# Tuning a Minibinder for a DUF2867 Protein

The target is a DUF2867 domain-containing protein from Actinomycetes, and the binder has 63 residues. All structures and outcomes here are model predictions, untested by experiment.

Target sequence: MRFNDMNFSDGHYVQIPASWDAQEFTHRFLSATPPWVRVIMRVRNRVVQKMGFTVQPATKSTQLEVAVGSSAGPFTFTEVTDEHVIGGHKDKHIEFSSKFVVTAAEEGSTSARGGIETHAQPQSAVGKVYLTCIWPFHKILVPYMLRQVEIKP

Starting design: DDEDEDEDEDEVKKVLIKALYLGQLIAQEIVAEIFSEGIDSKDAIKFLEKANKYYTKLLAQLQ

In silico complex, binder last:
Amino acid sequence: MRFNDMNFSDGHYVQIPASWDAQEFTHRFLSATPPWVRVIMRVRNRVVQKMGFTVQPATKSTQLEVAVGSSAGPFTFTEVTDEHVIGGHKDKHIEFSSKFVVTAAEEGSTSARGGIETHAQPQSAVGKVYLTCIWPFHKILVPYMLRQVEIKP
Amino acid sequence: DDEDEDEDEDEVKKVLIKALYLGQLIAQEIVAEIFSEGIDSKDAIKFLEKANKYYTKLLAQLQ
Repeated sequence: MRFNDMNFSDGHYVQIPASWDAQEFTHRFLSATPPWVRVIMRVRNRVVQKMGFTVQPATKSTQLEVAVGSSAGPFTFTEVTDEHVIGGHKDKHIEFSSKFVVTAAEEGSTSARGGIETHAQPQSAVGKVYLTCIWPFHKILVPYMLRQVEIKP
Repeated sequence: DDEDEDEDEDEVKKVLIKALYLGQLIAQEIVAEIFSEGIDSKDAIKFLEKANKYYTKLLAQLQ
């Protein structure tokens, strides 16, 4: 497919404990950040600010609550159920949403399926630059982060 | 000049190329900062290598 026709969308899935609902899964995922990923976020924020962006992604929230109206950085939760958590961000440059989903475990199983489905759209030329710049990082980082919370087969 | 639709696609492509180069620059800055903090992680190195390869593939598709 042509690069200029690309939609900024993906989905990634892992096995998780069957006892986790979507709120627990989301909390575990957002809390499981290795030190070097924090370096990635700091450098990215610094470069974005140096490019003249006035809106800084709030990526340093340590008081995570997975509840409607709460935020984890620029990500604000808009829907919370046992089976999914939806959140996102919209400004003049970008709109994105992510859906954390949990598929019910089979009876007797100790594992369930948890995943993250992301969709982003640029709202301006600046937004297109930003999304293009960070999308390769996103495509590789989200599966890595999911592996930090997955259960071993 | 007069190539309205072709000019729009070419301008978008130029912007995308610049964005992809910026992504590679950011990856290089991350490597430098990881070293300066004394972080020794094979996962970080693998991640950054994969990211740079991905940027390179996308750049090749645009050129």

The binder's two helices lie against a largely nonpolar, helical face of the target. Helix 1 runs from L16, beside target F3 and T132, to E33 and E37, which form salt bridges with target arginines. The connecting loop meets target W36. On helix 2, F47 sits among target W36, I40, F137, I140 and L141, while Y55 hydrogen-bonds to the backbone of target C133.

Each variant mutates the running best, initially this design, and is compared with it.

## I30→L

What happens when this helix 1 isoleucine becomes leucine?

Prediction: Affinity is expected to stay about the same. Leucine, equally large and nonpolar, packs against the same target residues, I40, V43 and F137. The starting design remains the running best.

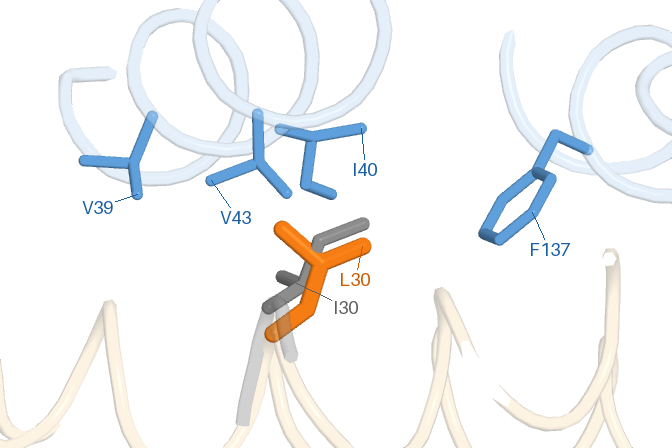
I30→L beside target V39, I40, V43 and F137, with the old side chain gray, the new one orange and target residues blue. In every panel, a dashed line is a polar contact in that particular model; only those that persist from model to model count as bonds in the text.

## D10→E, A19→G, S41→T, Y55→L

How do mutations across both helices and the loop combine?

Prediction: They are expected to reduce affinity and are dropped. Leucine at 55 still meets target P136 and F137 but lacks the hydroxyl that bonded to target C133. Binder T41 loses serine's hydrogen bond to target W36, G19 only grazes the target, and position 10 stays out of contact. The lost bonds may matter, but no mutation is isolated.

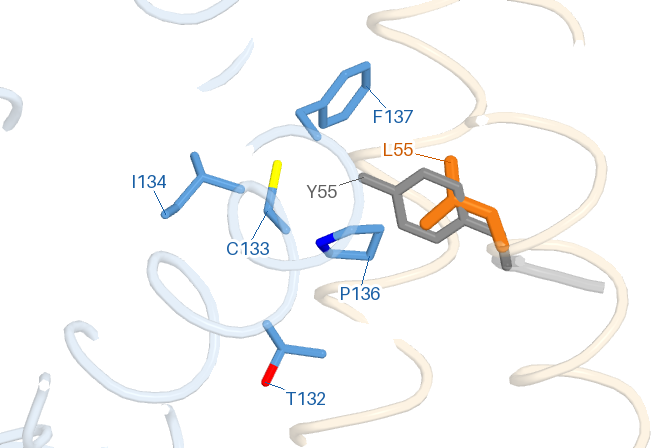
Y55→L near target T132, C133, I134, P136 and F137.

## A19→G

What does this helix 1 mutation do alone?

Prediction: It is expected to enhance affinity, giving a new running best. Glycine largely gives up alanine's packing on target V129, T132 and C133, yet binder V15 now reaches target K128 and V129, and binder K18 reaches V129. Removing the methyl group may let the helix settle closer. The previous variant's decline therefore probably involves its other mutations.

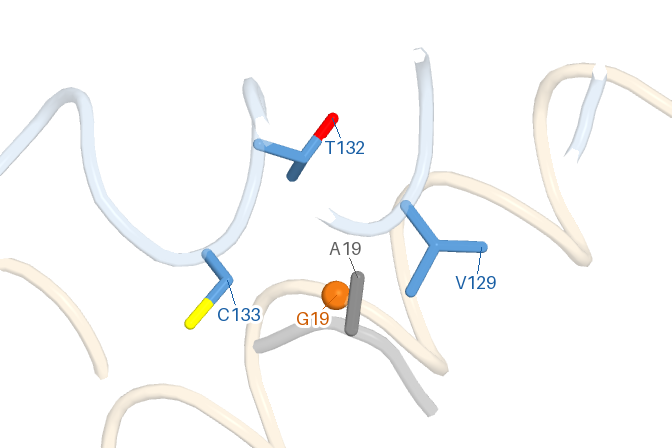
A19→G beside target V129, T132 and C133.

## K13→S

What follows from shortening this helix 1 lysine?

Prediction: Little change in affinity is expected. Neither side chain holds a steady contact with the target, and the running best keeps lysine.

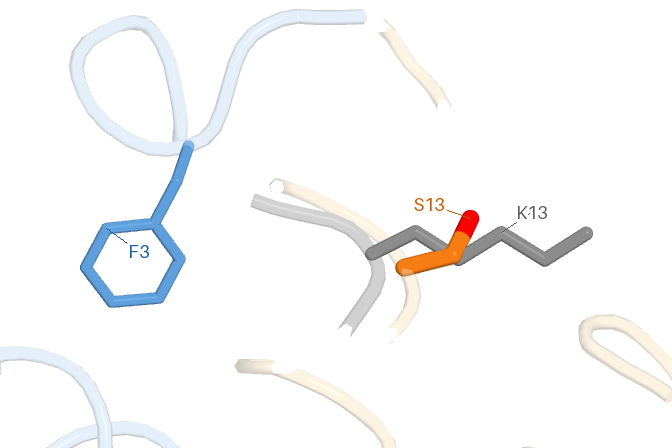
K13→S near target F3.

## L20→F, E33→H, S41→P

How do two aromatic rings in helix 1 and a loop proline fare?

Prediction: The set is expected to reduce affinity sharply and is discarded. No reliable binding pose emerges, so only the old contacts offer clues. Phenylalanine might crowd the spot where L20 meets target T132, histidine lacks the charge that pairs E33 with target R42 and R46, and proline cannot replace serine's hydrogen bond to target W36.

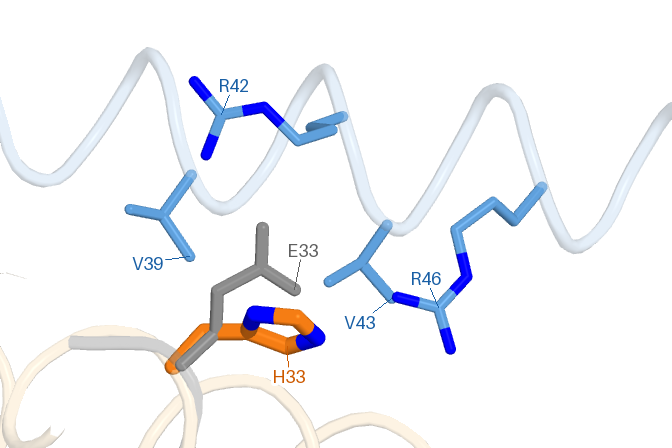
E33→H with target V39, R42, V43 and R46.

## E33→I, A44→V, L58→R

What comes of one mutation in helix 1 and two in helix 2?

Prediction: Reduced affinity is expected, so none is kept. Binder I33 still touches target V39 but forfeits the salt bridges to R42 and R46, a plausible cause. Binder V44 meets target W36 as alanine does, and position 58 remains marginal. Binder I39 and Y54 also lose touch with target W36 and K139, respectively.

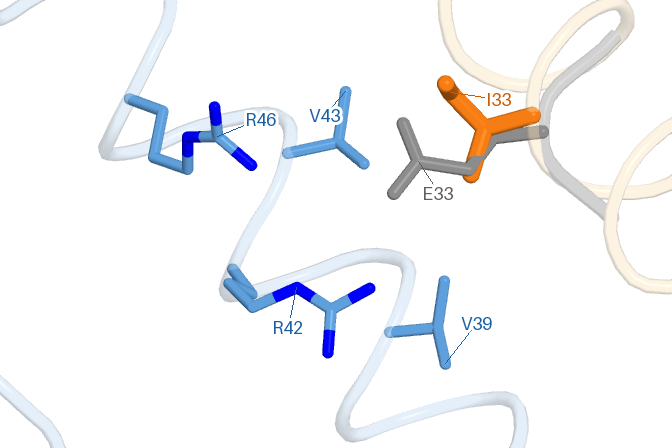
E33→I with target V39, R42, V43 and R46.

## F47→D, Y55→M, Q61→F, L62→Y

How does helix 2 respond to these replacements?

Prediction: They are expected to reduce affinity greatly and are left behind. The model finds no dependable pose. Aspartate would put a charge in F47's nonpolar pocket, and methionine cannot make Y55's hydrogen bond to target C133. Both are likelier causes than positions 61 and 62, which have little contact in the running best, though neither is isolated.

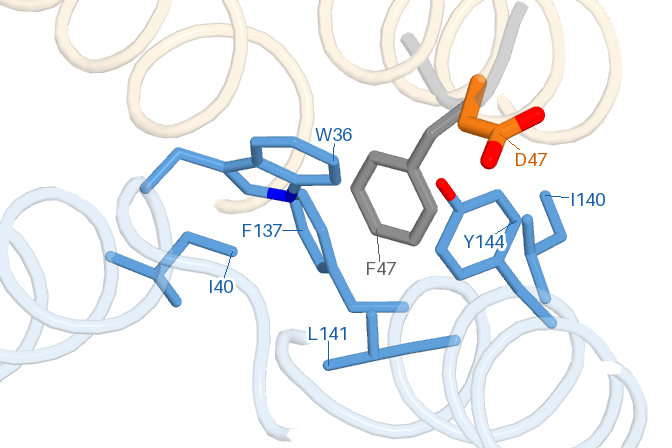
F47→D among target W36, I40, F137, I140, L141 and Y144.

## V12→M

What does a longer side chain do early in helix 1?

Prediction: Affinity is expected to hold roughly steady. Methionine reaches target K128, whereas valine has no lasting contact, but touching a flexible lysine apparently adds little. Valine stays.

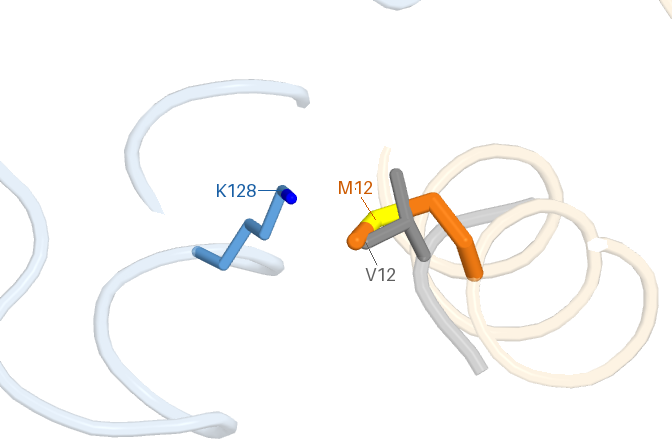
V12→M beside target K128.

## K13→R, L48→F, A51→V

What happens when all three side chains grow?

Prediction: Together they are expected to enhance affinity and enter the running best. Positions 13 and 48 previously have no steady contact; now R13 meets target F3, and F48 packs on target W36, I40 and F137. Binder V51 adds target I140 to alanine's contact with F137. Fuller nonpolar packing may explain the gain, even though binder I26 loses target F137.

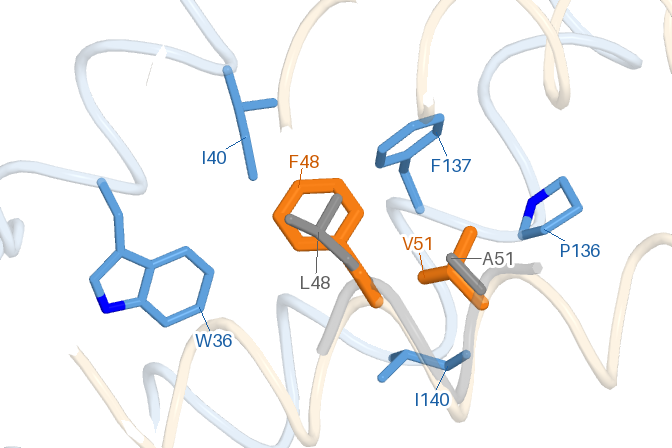
A51→V and L48→F against target W36, I40, P136, F137 and I140.

## R13→K, L25→A, I39→L

How do two helix 1 mutations combine with a loop substitution?

Prediction: No appreciable shift in affinity is expected, and the running best stands. Lysine loses arginine's contact with target F3, position 25 stays off the interface, and L39 covers target P35 and W36 as isoleucine does. Binder S41 also loses its hydrogen bond to target W36, so neither that bond nor the R13 contact seems essential.

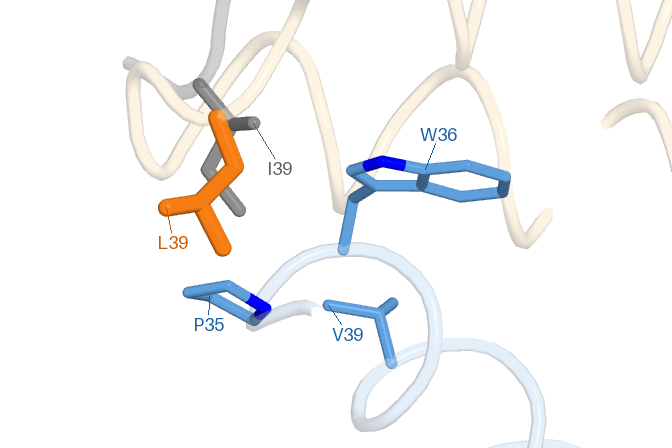
I39→L beside target P35, W36 and V39.

## V15→L

What does leucine do at this helix 1 position?

Prediction: It is expected to leave affinity essentially unchanged. Leucine keeps valine's contacts with target K128 and V129 and adds A125, but extra reach at this edge brings no evident benefit. Valine is retained.

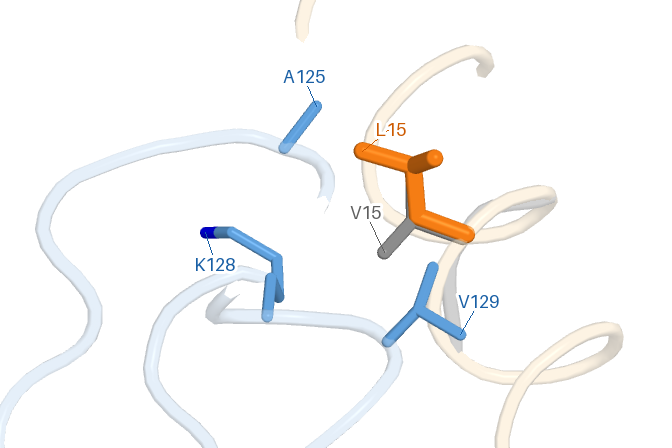
V15→L beside target A125, K128 and V129.

## R13→I, I34→E, L62→Y

What results from these mutations near the helix ends?

Prediction: They are expected to reduce affinity severely and are not adopted. No trustworthy pose is found. Glutamate would place a charge where I34 packs on target W36 and V39, which is probably costly. Binder R13 and L62 both contact target F3, however, and their replacements may contribute.

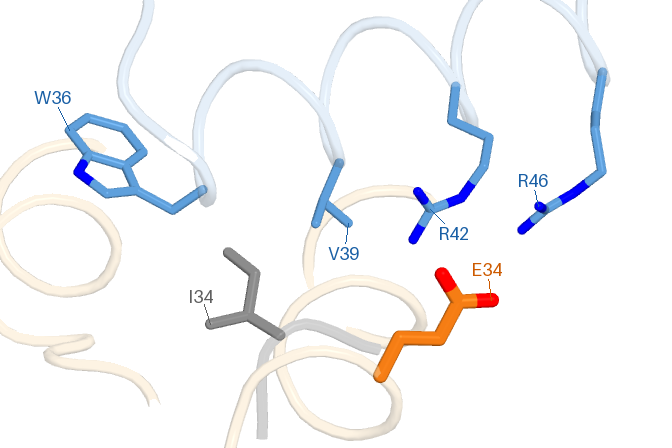
I34→E, laid onto the earlier design's pose, with target W36, V39, R42 and R46.

## L16→M, I26→M, I30→V, Q61→E

What happens when three nonpolar helix 1 residues change along with position 61?

Prediction: The combination is expected to enhance affinity and becomes the running best. Where isoleucine meets only target V47, M26 also reaches R44, C133 and F137. The smaller V30 trades target F137 for V39, perhaps making room for that flexible methionine. Binder M16 keeps target F3 and M6 but loses T132, and E61 merely brushes target M1. Credit belongs to the group.

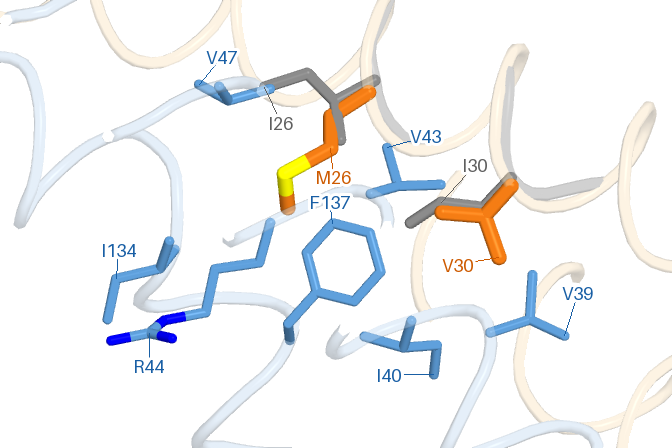
I26→M and I30→V among target V39, I40, V43, R44, V47, I134 and F137.

## E33→Y

How does tyrosine compare with glutamate here in helix 1?

Prediction: This mutation is expected to reduce affinity, so glutamate stays. Tyrosine packs on target V43 and R46 and hydrogen-bonds to R46, but the salt bridges to R42 and R46 disappear. Those charge pairs seem worth more than the added packing, consistent with the variants carrying histidine or isoleucine here.

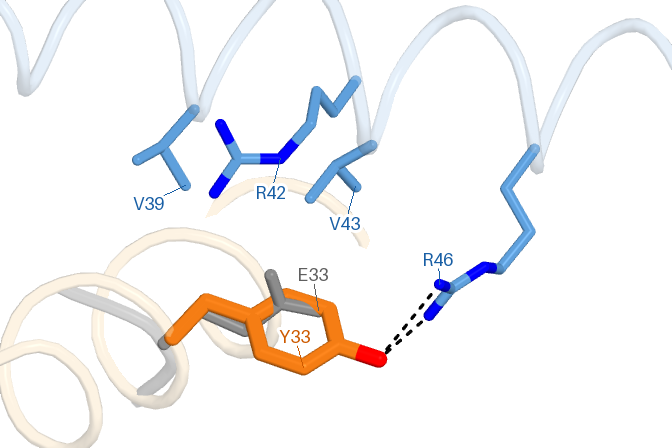
E33→Y with target V39, R42, V43 and R46.

## D43→T, F48→Y, Y54→L, L62→M

How do these substitutions along helix 2 fare?

Prediction: They are expected to reduce affinity and are set aside. Binder T43 gains target W36 but loses aspartate's hydrogen bond to target Y144. Binder Y48 loses phenylalanine's packing, perhaps because its hydroxyl suits the nonpolar site poorly. Binder L54 keeps target P136 but not K139, while M62 still meets target F3. Several losses could share the blame.

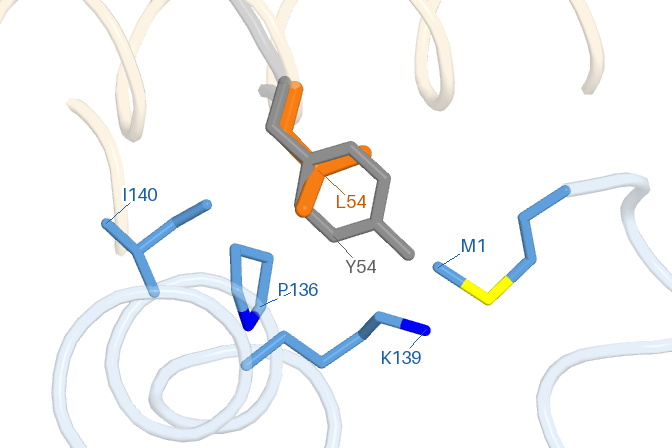
Y54→L near target M1, P136, K139 and I140.

## I39→L

What does this loop mutation do by itself?

Prediction: Affinity is expected to remain similar, and isoleucine stays. Both side chains cover target P35 and W36. Binder S41 again loses its hydrogen bond to target W36 without apparent cost.

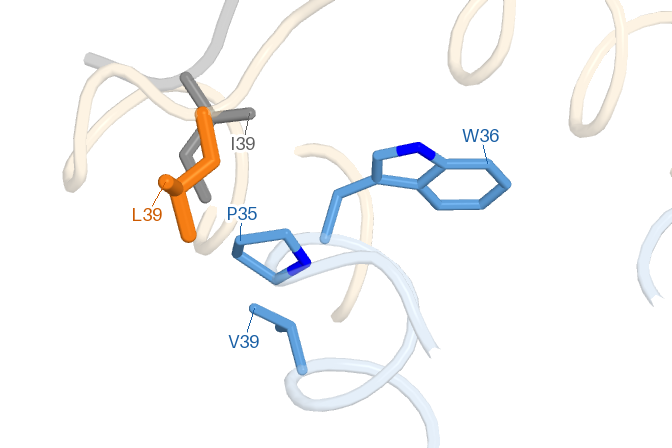
I39→L beside target P35, W36 and V39.

## V15→L, A27→V, I34→V, F48→L

What is the net effect of enlarging two side chains and shrinking two?

Prediction: Affinity is expected to be about level, so the running best is unchanged. Binder L15 adds target A125, and V27 meets target F137 as alanine does. Binder V34 loses target W36, and L48 keeps only target F137. New packing, including binder M26 on target V43 and V51 on target P136, may compensate, so phenylalanine at 48 seems replaceable in this setting.

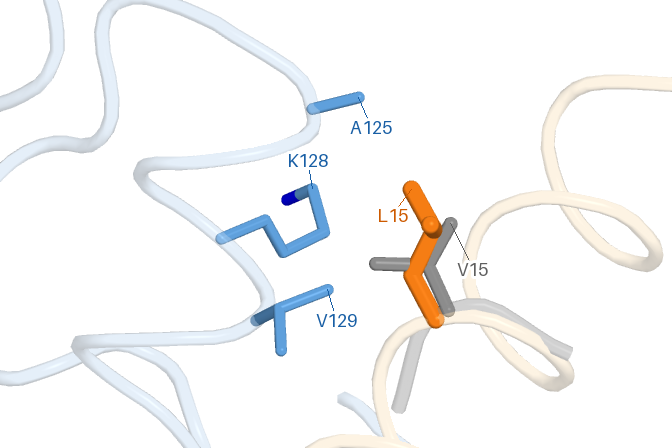
V15→L beside target A125, K128 and V129.

## The resulting design

The overall best carries K13→R, L16→M, A19→G, I26→M, I30→V, L48→F, A51→V and Q61→E. It is expected to bind far more strongly than the start, and its interface is modelled with confidence.

Final design: DDEDEDEDEDEVRKVMIKGLYLGQLMAQEVVAEIFSEGIDSKDAIKFFEKVNKYYTKLLAELQ

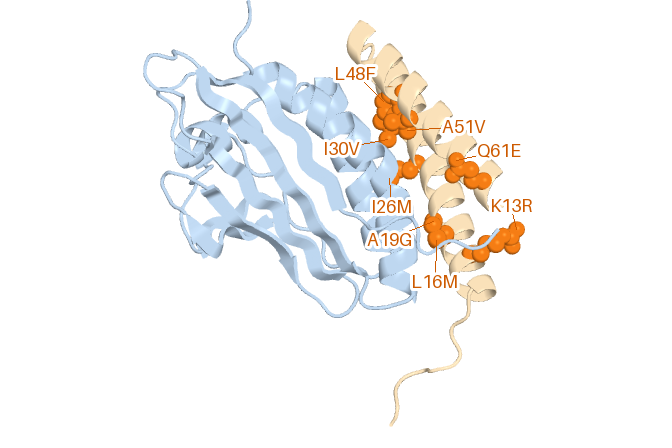
The whole final complex, with the target pale blue, the binder pale orange and side chains that differ from the start as orange spheres.

## What this target wants

The predictions favor nonpolar coverage of target W36, I40, V43 and F137. The binder supplies it with phenylalanine at 47, hydrophobic residues at 34, 39, 48 and 51, and methionine at 26 alongside valine at 30. Glycine is preferred to alanine at 19, the only gain traced to a single mutation.

Around this core, the predictions favor glutamate at binder position 33, facing target R42 and R46, which also pair with binder E37 and E29, respectively. With less certainty, they favor keeping binder Y55 and D43 for their hydrogen bonds to target C133 and Y144.

The main things to avoid are removing the negative charge at binder position 33 and, judging from combined mutations, placing charges at 34 or 47. Extra reach at 12 or 15 offers little predicted benefit.